Q: The target is UPF0250 protein E2O56_02265, from Pseudomonadota.

Target sequence: MSKQESVFEFPCEFPIKVVGKAAPSFQTTIMDIVRRHVPDLTEDSVRSTGSKKGKFVSLTITIVATGREQLDSIYRDLSSCDSVLMAL

Starting nanobody, numbered sequentially: QVQLVESGGGLVQAGGSLRLSCAASERTDDFVFMGWFRQAPGKEREFVAAIFIDFGTTDYADSVKGRFTISRDNNKNTISLQMNSLKPEDTAVYYCAAVSEDRRHRPGKPGYHWGQGTQVTVSS

Here is the predicted structure of the unmutated complex.
Amino acid sequence: MSKQESVFEFPCEFPIKVVGKAAPSFQTTIMDIVRRHVPDLTEDSVRSTGSKKGKFVSLTITIVATGREQLDSIYRDLSSCDSVLMAL
Amino acid sequence: QVQLVESGGGLVQAGGSLRLSCAASERTDDFVFMGWFRQAPGKEREFVAAIFIDFGTTDYADSVKGRFTISRDNNKNTISLQMNSLKPEDTAVYYCAAVSEDRRHRPGKPGYHWGQGTQVTVSS
Repeated sequence: MSKQESVFEFPCEFPIKVVGKAAPSFQTTIMDIVRRHVPDLTEDSVRSTGSKKGKFVSLTITIVATGREQLDSIYRDLSSCDSVLMAL
Repeated sequence: QVQLVESGGGLVQAGGSLRLSCAASERTDDFVFMGWFRQAPGKEREFVAAIFIDFGTTDYADSVKGRFTISRDNNKNTISLQMNSLKPEDTAVYYCAAVSEDRRHRPGKPGYHWGQGTQVTVSS
């Protein structure tokens, strides 16, 4: 499930929201995936929030999306990642 | 086995309101996410609204912000979507969706659940 199903005009600022189980490597893993398609991605682009019970973490990664194919590739890779519960 | 059942769809005139409900076979606090997607004829399914249960946050598609409100009933297995100021372009089949952890076969992996959909038709 993802928000990329909506129509966008490119380039645009696009917030990618990724939720997974809290783990020390989660953010690094997700950032590495997104960086495959956004090579200038920096740590300043990510915001992290823990869930109230501490079991989950949510990352919001804001990119400048350049096309629908780029977004499709990012979400496909995130959906294939074992650590990802949800990507919107 | 999780089942999601939508209700509350129907025909309404533009400017009107509808409230959709989604009943889950498990308590809503067992889900990471619950939300609504919609699909109009000839279009791809699109995100409408979400509630992130354990985070206590909500999110909305830009096209419905300010008009639609997602909520949950804390003592029930139900989420709702209040749809105000409806427009003909809101006409679609609305699907409830949920994501849970798979605790038995693939721990840490998501379980994805979809309802069968409820039709919303907004006449001009």

A: The structures are computed rather than measured, so every effect on binding is a prediction.

Q: What does F52I/G56L/E101R do to the starting template?

A: It ranks far lower, with no reliable pose. In the template's CDR2, F52 rests on target K17, V19 and L88, while G56 grazes K52. In CDR3, E101 forms a salt bridge with target K21, which arginine would probably repel.

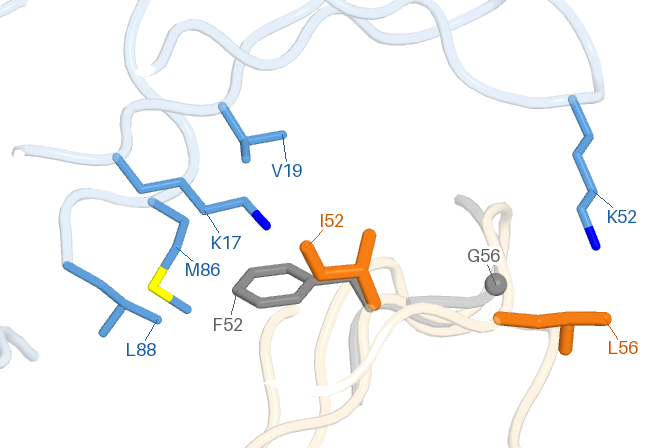
F52I/G56L overlaid on the template's pose near target K17, V19 and K52, with old side chains gray, new ones orange and target residues blue. Dashes in these pictures mark polar contacts in a single prediction; a bond that most other predictions lack is treated as absent in the text.

Q: And F52E/F55G?

A: The modelled interface deteriorates sharply, and placement becomes uncertain. Binder F55 normally covers target V19, T49 through S51 and F56 through S58. Glycine removes that ring, while glutamate puts charge beside greasy residues.

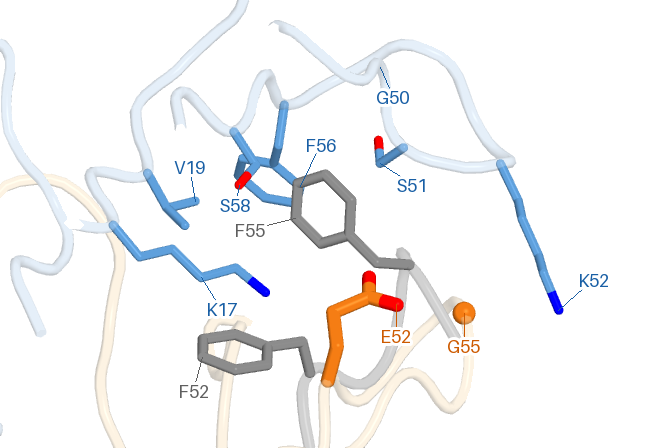
F52E/F55G overlaid on the template's pose near target V19, S51 and F56.

Q: What about F33I/F52K/D54Y?

A: This is predicted to diminish binding greatly, leaving no convincing pose. F33, in CDR1, had touched target M1 and M86. D54 had hydrogen-bonded to S51 and paired backbones with K52. Lysine near target K17 may also be unwelcome.

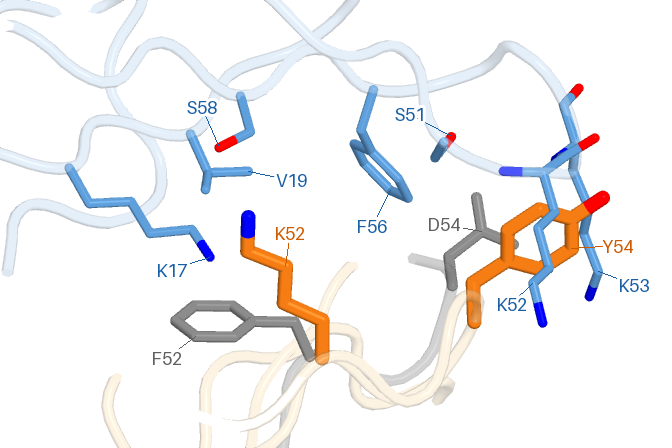
F52K/D54Y overlaid on the template's pose near target K17, S51 and K52.

Q: How does V32I/F52D/F55V fare?

A: The modelled interaction gets much weaker, without a settled pose. Binder V32, against target F56 and L85, changes only modestly, so losing both CDR2 rings seems the likelier cause.

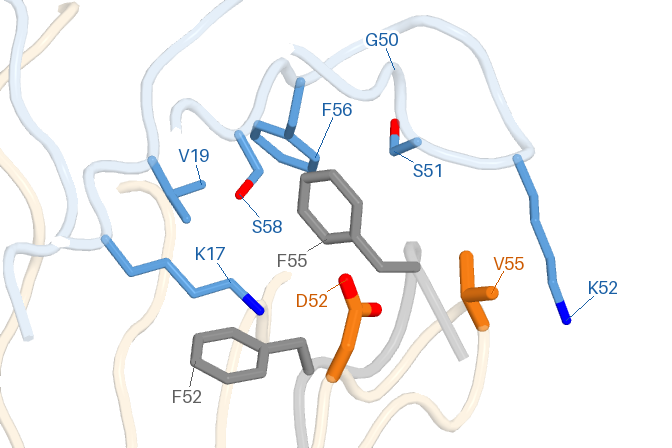
F52D/F55V overlaid on the template's pose near target K17, V19 and F56.

Q: What happens with D54E/T58I/R103K?

A: It ranks about level, and the template stays. E54 keeps the backbone bond to target K52 and contact with F56 but loses S51 and K53. The change at 103 removes a positive charge from beside target K55, perhaps compensating. Binder position 58 has no lasting contact either way.

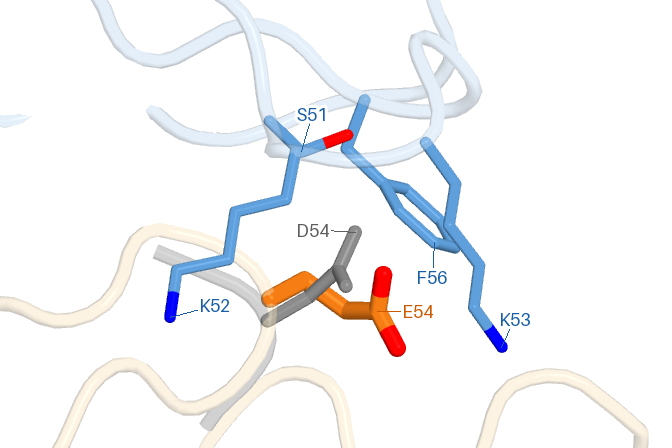
D54E beside target S51, K52, K53 and F56.

Q: And F55M/Y112H?

A: The modelled interface deteriorates. The pose shifts, and M55 touches only target K53, suggesting that a flexible chain cannot replace the broad ring. In CDR3, H112 meets target M86 but lacks tyrosine's hydrogen bond to the L85 backbone. Binder F52 also loses K17 and V19.

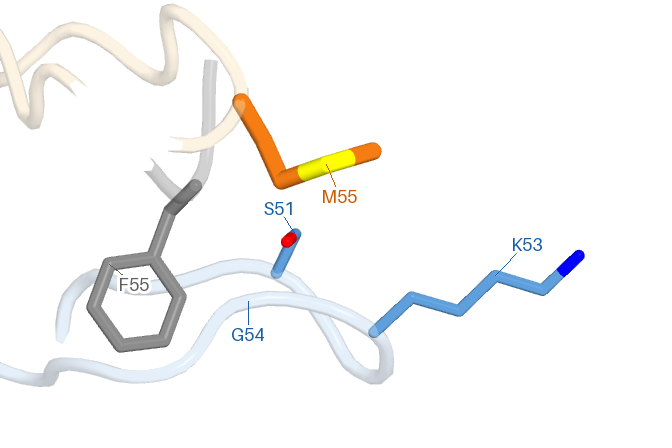
F55M near target S51, K53 and G54, with the old binder overlaid on the new pose.

Q: What does F33W/F55W do?

A: It ranks lower, and no dependable pose emerges. Both positions stay aromatic, but tryptophan may be too bulky against target M86 or in the patch around V19.

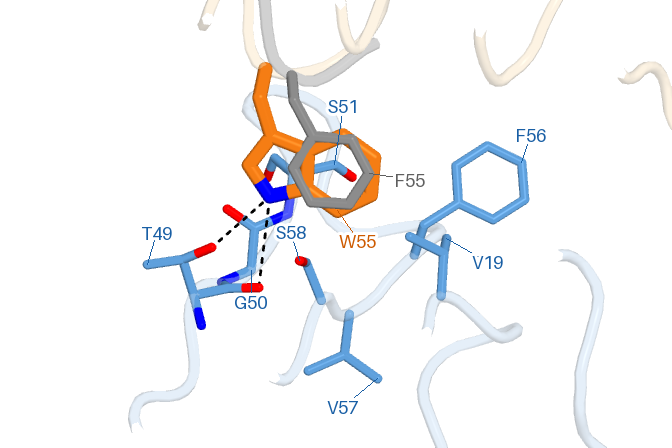
F55W beside target V19, T49, S51 and F56.

Q: What about D54E/G56D/V99D?

A: The modelled interaction gets weaker, with placement unresolved. D54E was tolerated in another combination. V99D is a plausible culprit, putting charge where CDR3 met the hydrophobic target M1 and M86, but it is not tested alone.

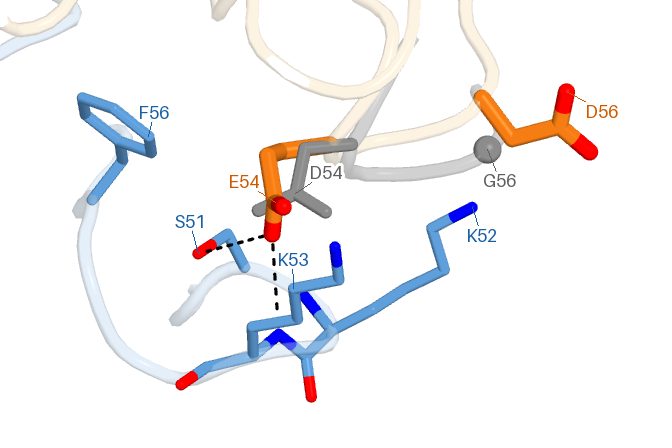
D54E/G56D near target S51, K52, K53 and F56.

Q: And F33H/D54E/R103K?

A: The design ranks far lower and has no trustworthy pose. The latter two mutations appeared in the neutral step, so suspicion falls on F33H, a smaller, more polar ring where phenylalanine met target methionines.

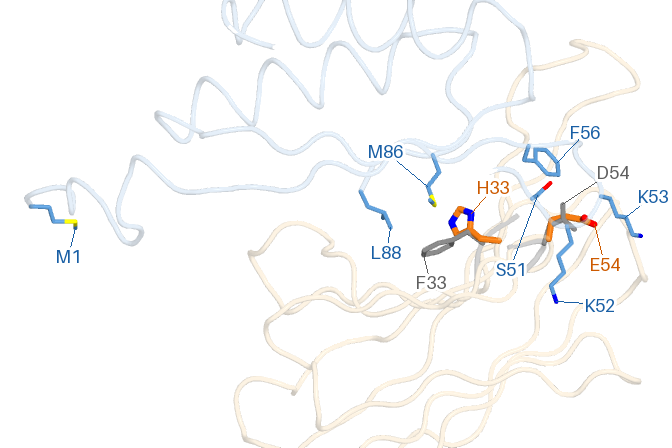
F33H/D54E with target M1, S51, K52 and M86.

Q: How about F52L/F55L/G56A?

A: These mutations are predicted to diminish binding sharply, and the pose is uncertain. Leucine keeps the greasiness but not the flat faces that covered target V19 and its neighbours. Alanine may also restrict the CDR2 turn.

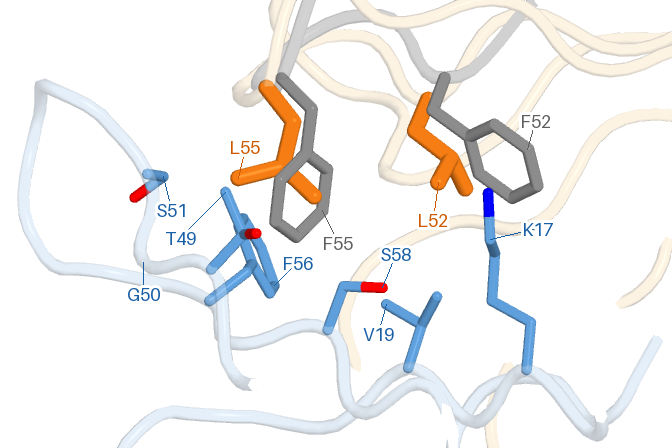
F52L/F55L near target K17, V19 and F56.

Q: What comes of M34I/K109G?

A: It ranks higher and becomes the template. Binder position 34, in CDR1, has no lasting contact before or after. G109 gives up a CDR3 salt bridge with target D82 and merely brushes S79. The pose shifts: F52 gains target M86, while D54 loses S51 and K53. These contacts do not readily explain the gain, though glycine may let the loop settle differently.

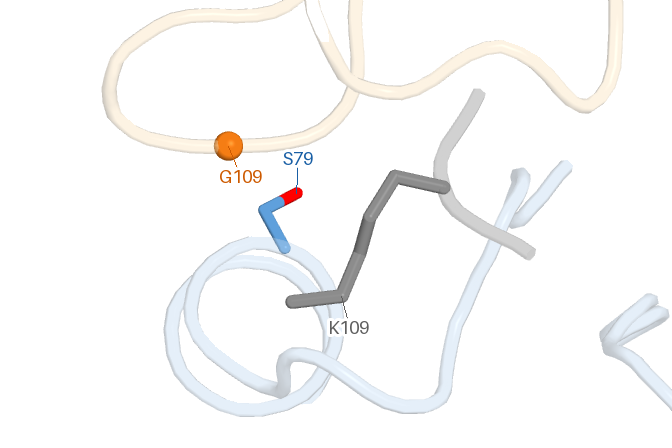
K109G near target S79, with the old binder overlaid on the new pose.

Q: And D54Y/D59N/R106S?

A: The modelled interface deteriorates severely, with no credible pose. D59 only skimmed target K17, and R106 had no stable partner. Tyrosine may crowd the spot where D54 meets target K52 and F56, though the effects cannot be separated.

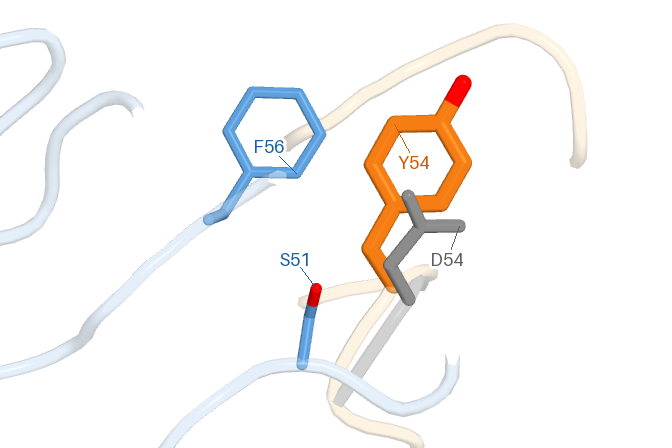
D54Y beside target S51 and F56.

Q: What does F52Y/P110L/Y112F do?

A: The modelled interaction gets stronger, and all three carry forward. Y52 keeps a ring against target K17 and M86, though V19 and L88 drop away. F112 packs against M86, which tyrosine only grazed. L110 loses proline's contact with S79, and binder R103 gains target D82. No single mutation can take the credit.

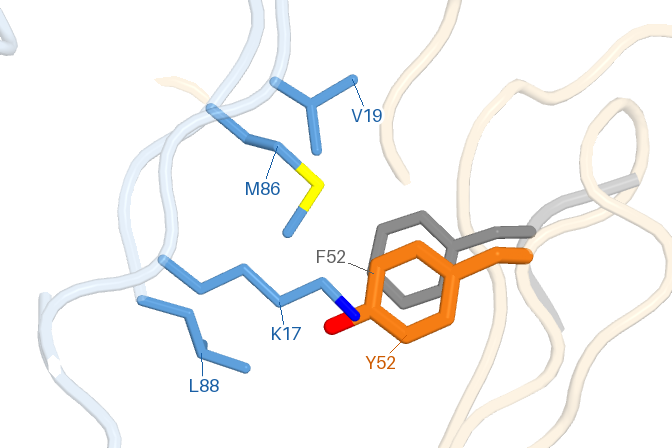
F52Y beside target K17, V19, M86 and L88.

Q: What about S100D/F112Y?

A: It ranks lower. Y112 only brushes target L85, M86 and A87, and binder R103 loses D82, although D54 regains S51. CDR3 position 100 grazes L85 either way. Added polarity may suit this hydrophobic stretch poorly.

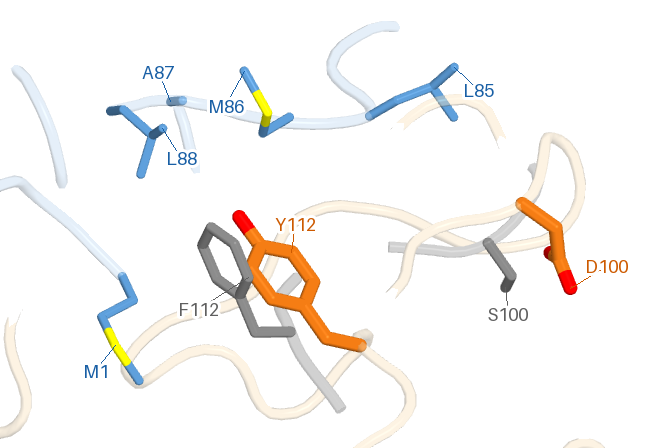
S100D/F112Y near target L85, M86 and A87.

Q: And F31L/G56D/G108D?

A: This set is predicted to boost binding and becomes the template. D56 now lies against target K52, where negative charge should be welcome. Binder D54 recovers its hydrogen bond to S51 and adds one to the K53 backbone. Positions 31 and 108 stay out of regular contact. The earlier setback involving G56D may therefore reflect its companions or that template.

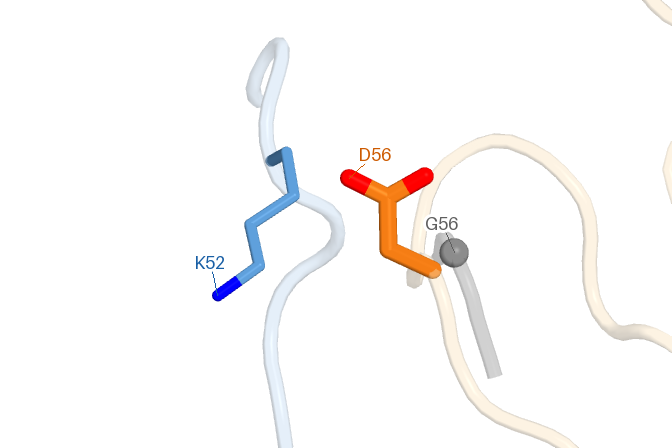
G56D beside target K52.

Q: How does T28I/S100I fare?

A: The modelled interface improves, and both are kept. Position 28, in CDR1, makes no lasting contact, and I100 only grazes target L85, as serine did. The effect looks indirect, perhaps through loop shape: binder E101 gains a salt bridge with target K21, and L110 pairs backbones with A87.

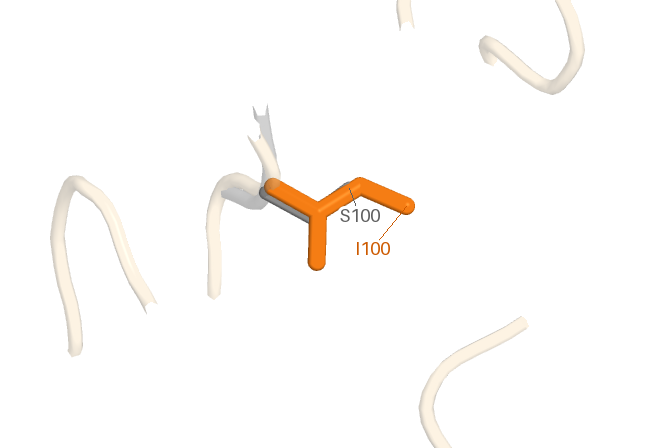
S100I, with no target residue close enough to draw.

Q: What happens with E101W/R103Y?

A: The modelled interaction gets far weaker, without a reliable pose. In the template, E101 forms salt bridges with target K21 and K55. R103 forms one with D82 and hydrogen-bonds to the D82 and V84 backbones. Neutral rings cannot supply that charge pairing, which probably explains the drop.

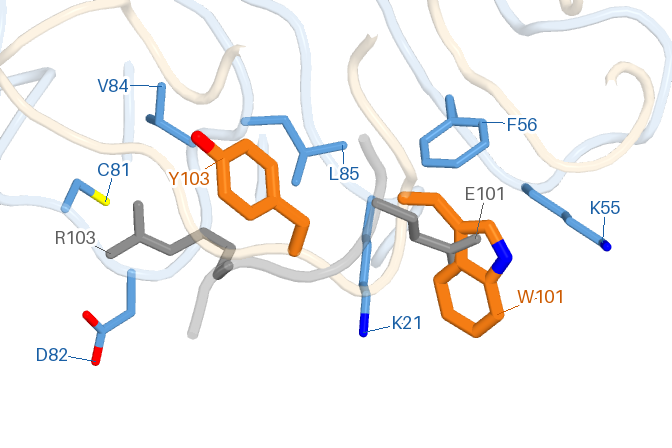
E101W/R103Y near target K21, K55, D82 and V84.

Q: Which design is best overall?

A: The template carrying T28I/F31L/M34I/F52Y/G56D/S100I/G108D/K109G/P110L/Y112F ranks far higher than the start and has a confidently predicted interface.

Final sequence: QVQLVESGGGLVQAGGSLRLSCAASERIDDLVFIGWFRQAPGKEREFVAAIYIDFDTTDYADSVKGRFTISRDNNKNTISLQMNSLKPEDTAVYYCAAVIEDRRHRPDGLGFHWGQGTQVTVSS

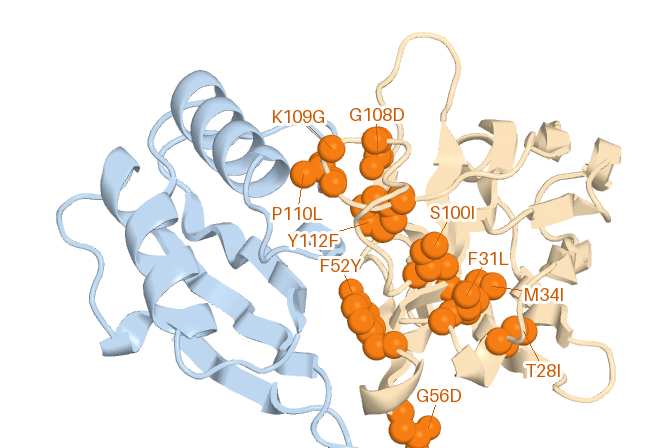
The final complex, with the target pale blue, the binder pale orange and side chains that differ from the start as orange spheres.

Q: What does this target want from a binder?

A: The predictions favor aromatic rings in CDR2: phenylalanine at 55 across target V19, T49 through S51 and F56 through S58, and tyrosine or phenylalanine at 52 against K17 and V19. Target M86 suits hydrophobic partners, here F33, V99 and F112. Binder L110 meets Y75 and S79, while framework F37 and F47 cover L88.

Around that core, they favor complementary charges: binder D54 and D56 along the target's S51 to K53 loop, E101 facing K21 and K55, R103 facing D82, and framework E44 facing R68.

Although mutations were only tested in groups, the predictions argue against non-aromatic residues at 52, replacing F33 or F55, tyrosine at 54, aspartate at 99 or 100, and removing the charges at 101 and 103 together.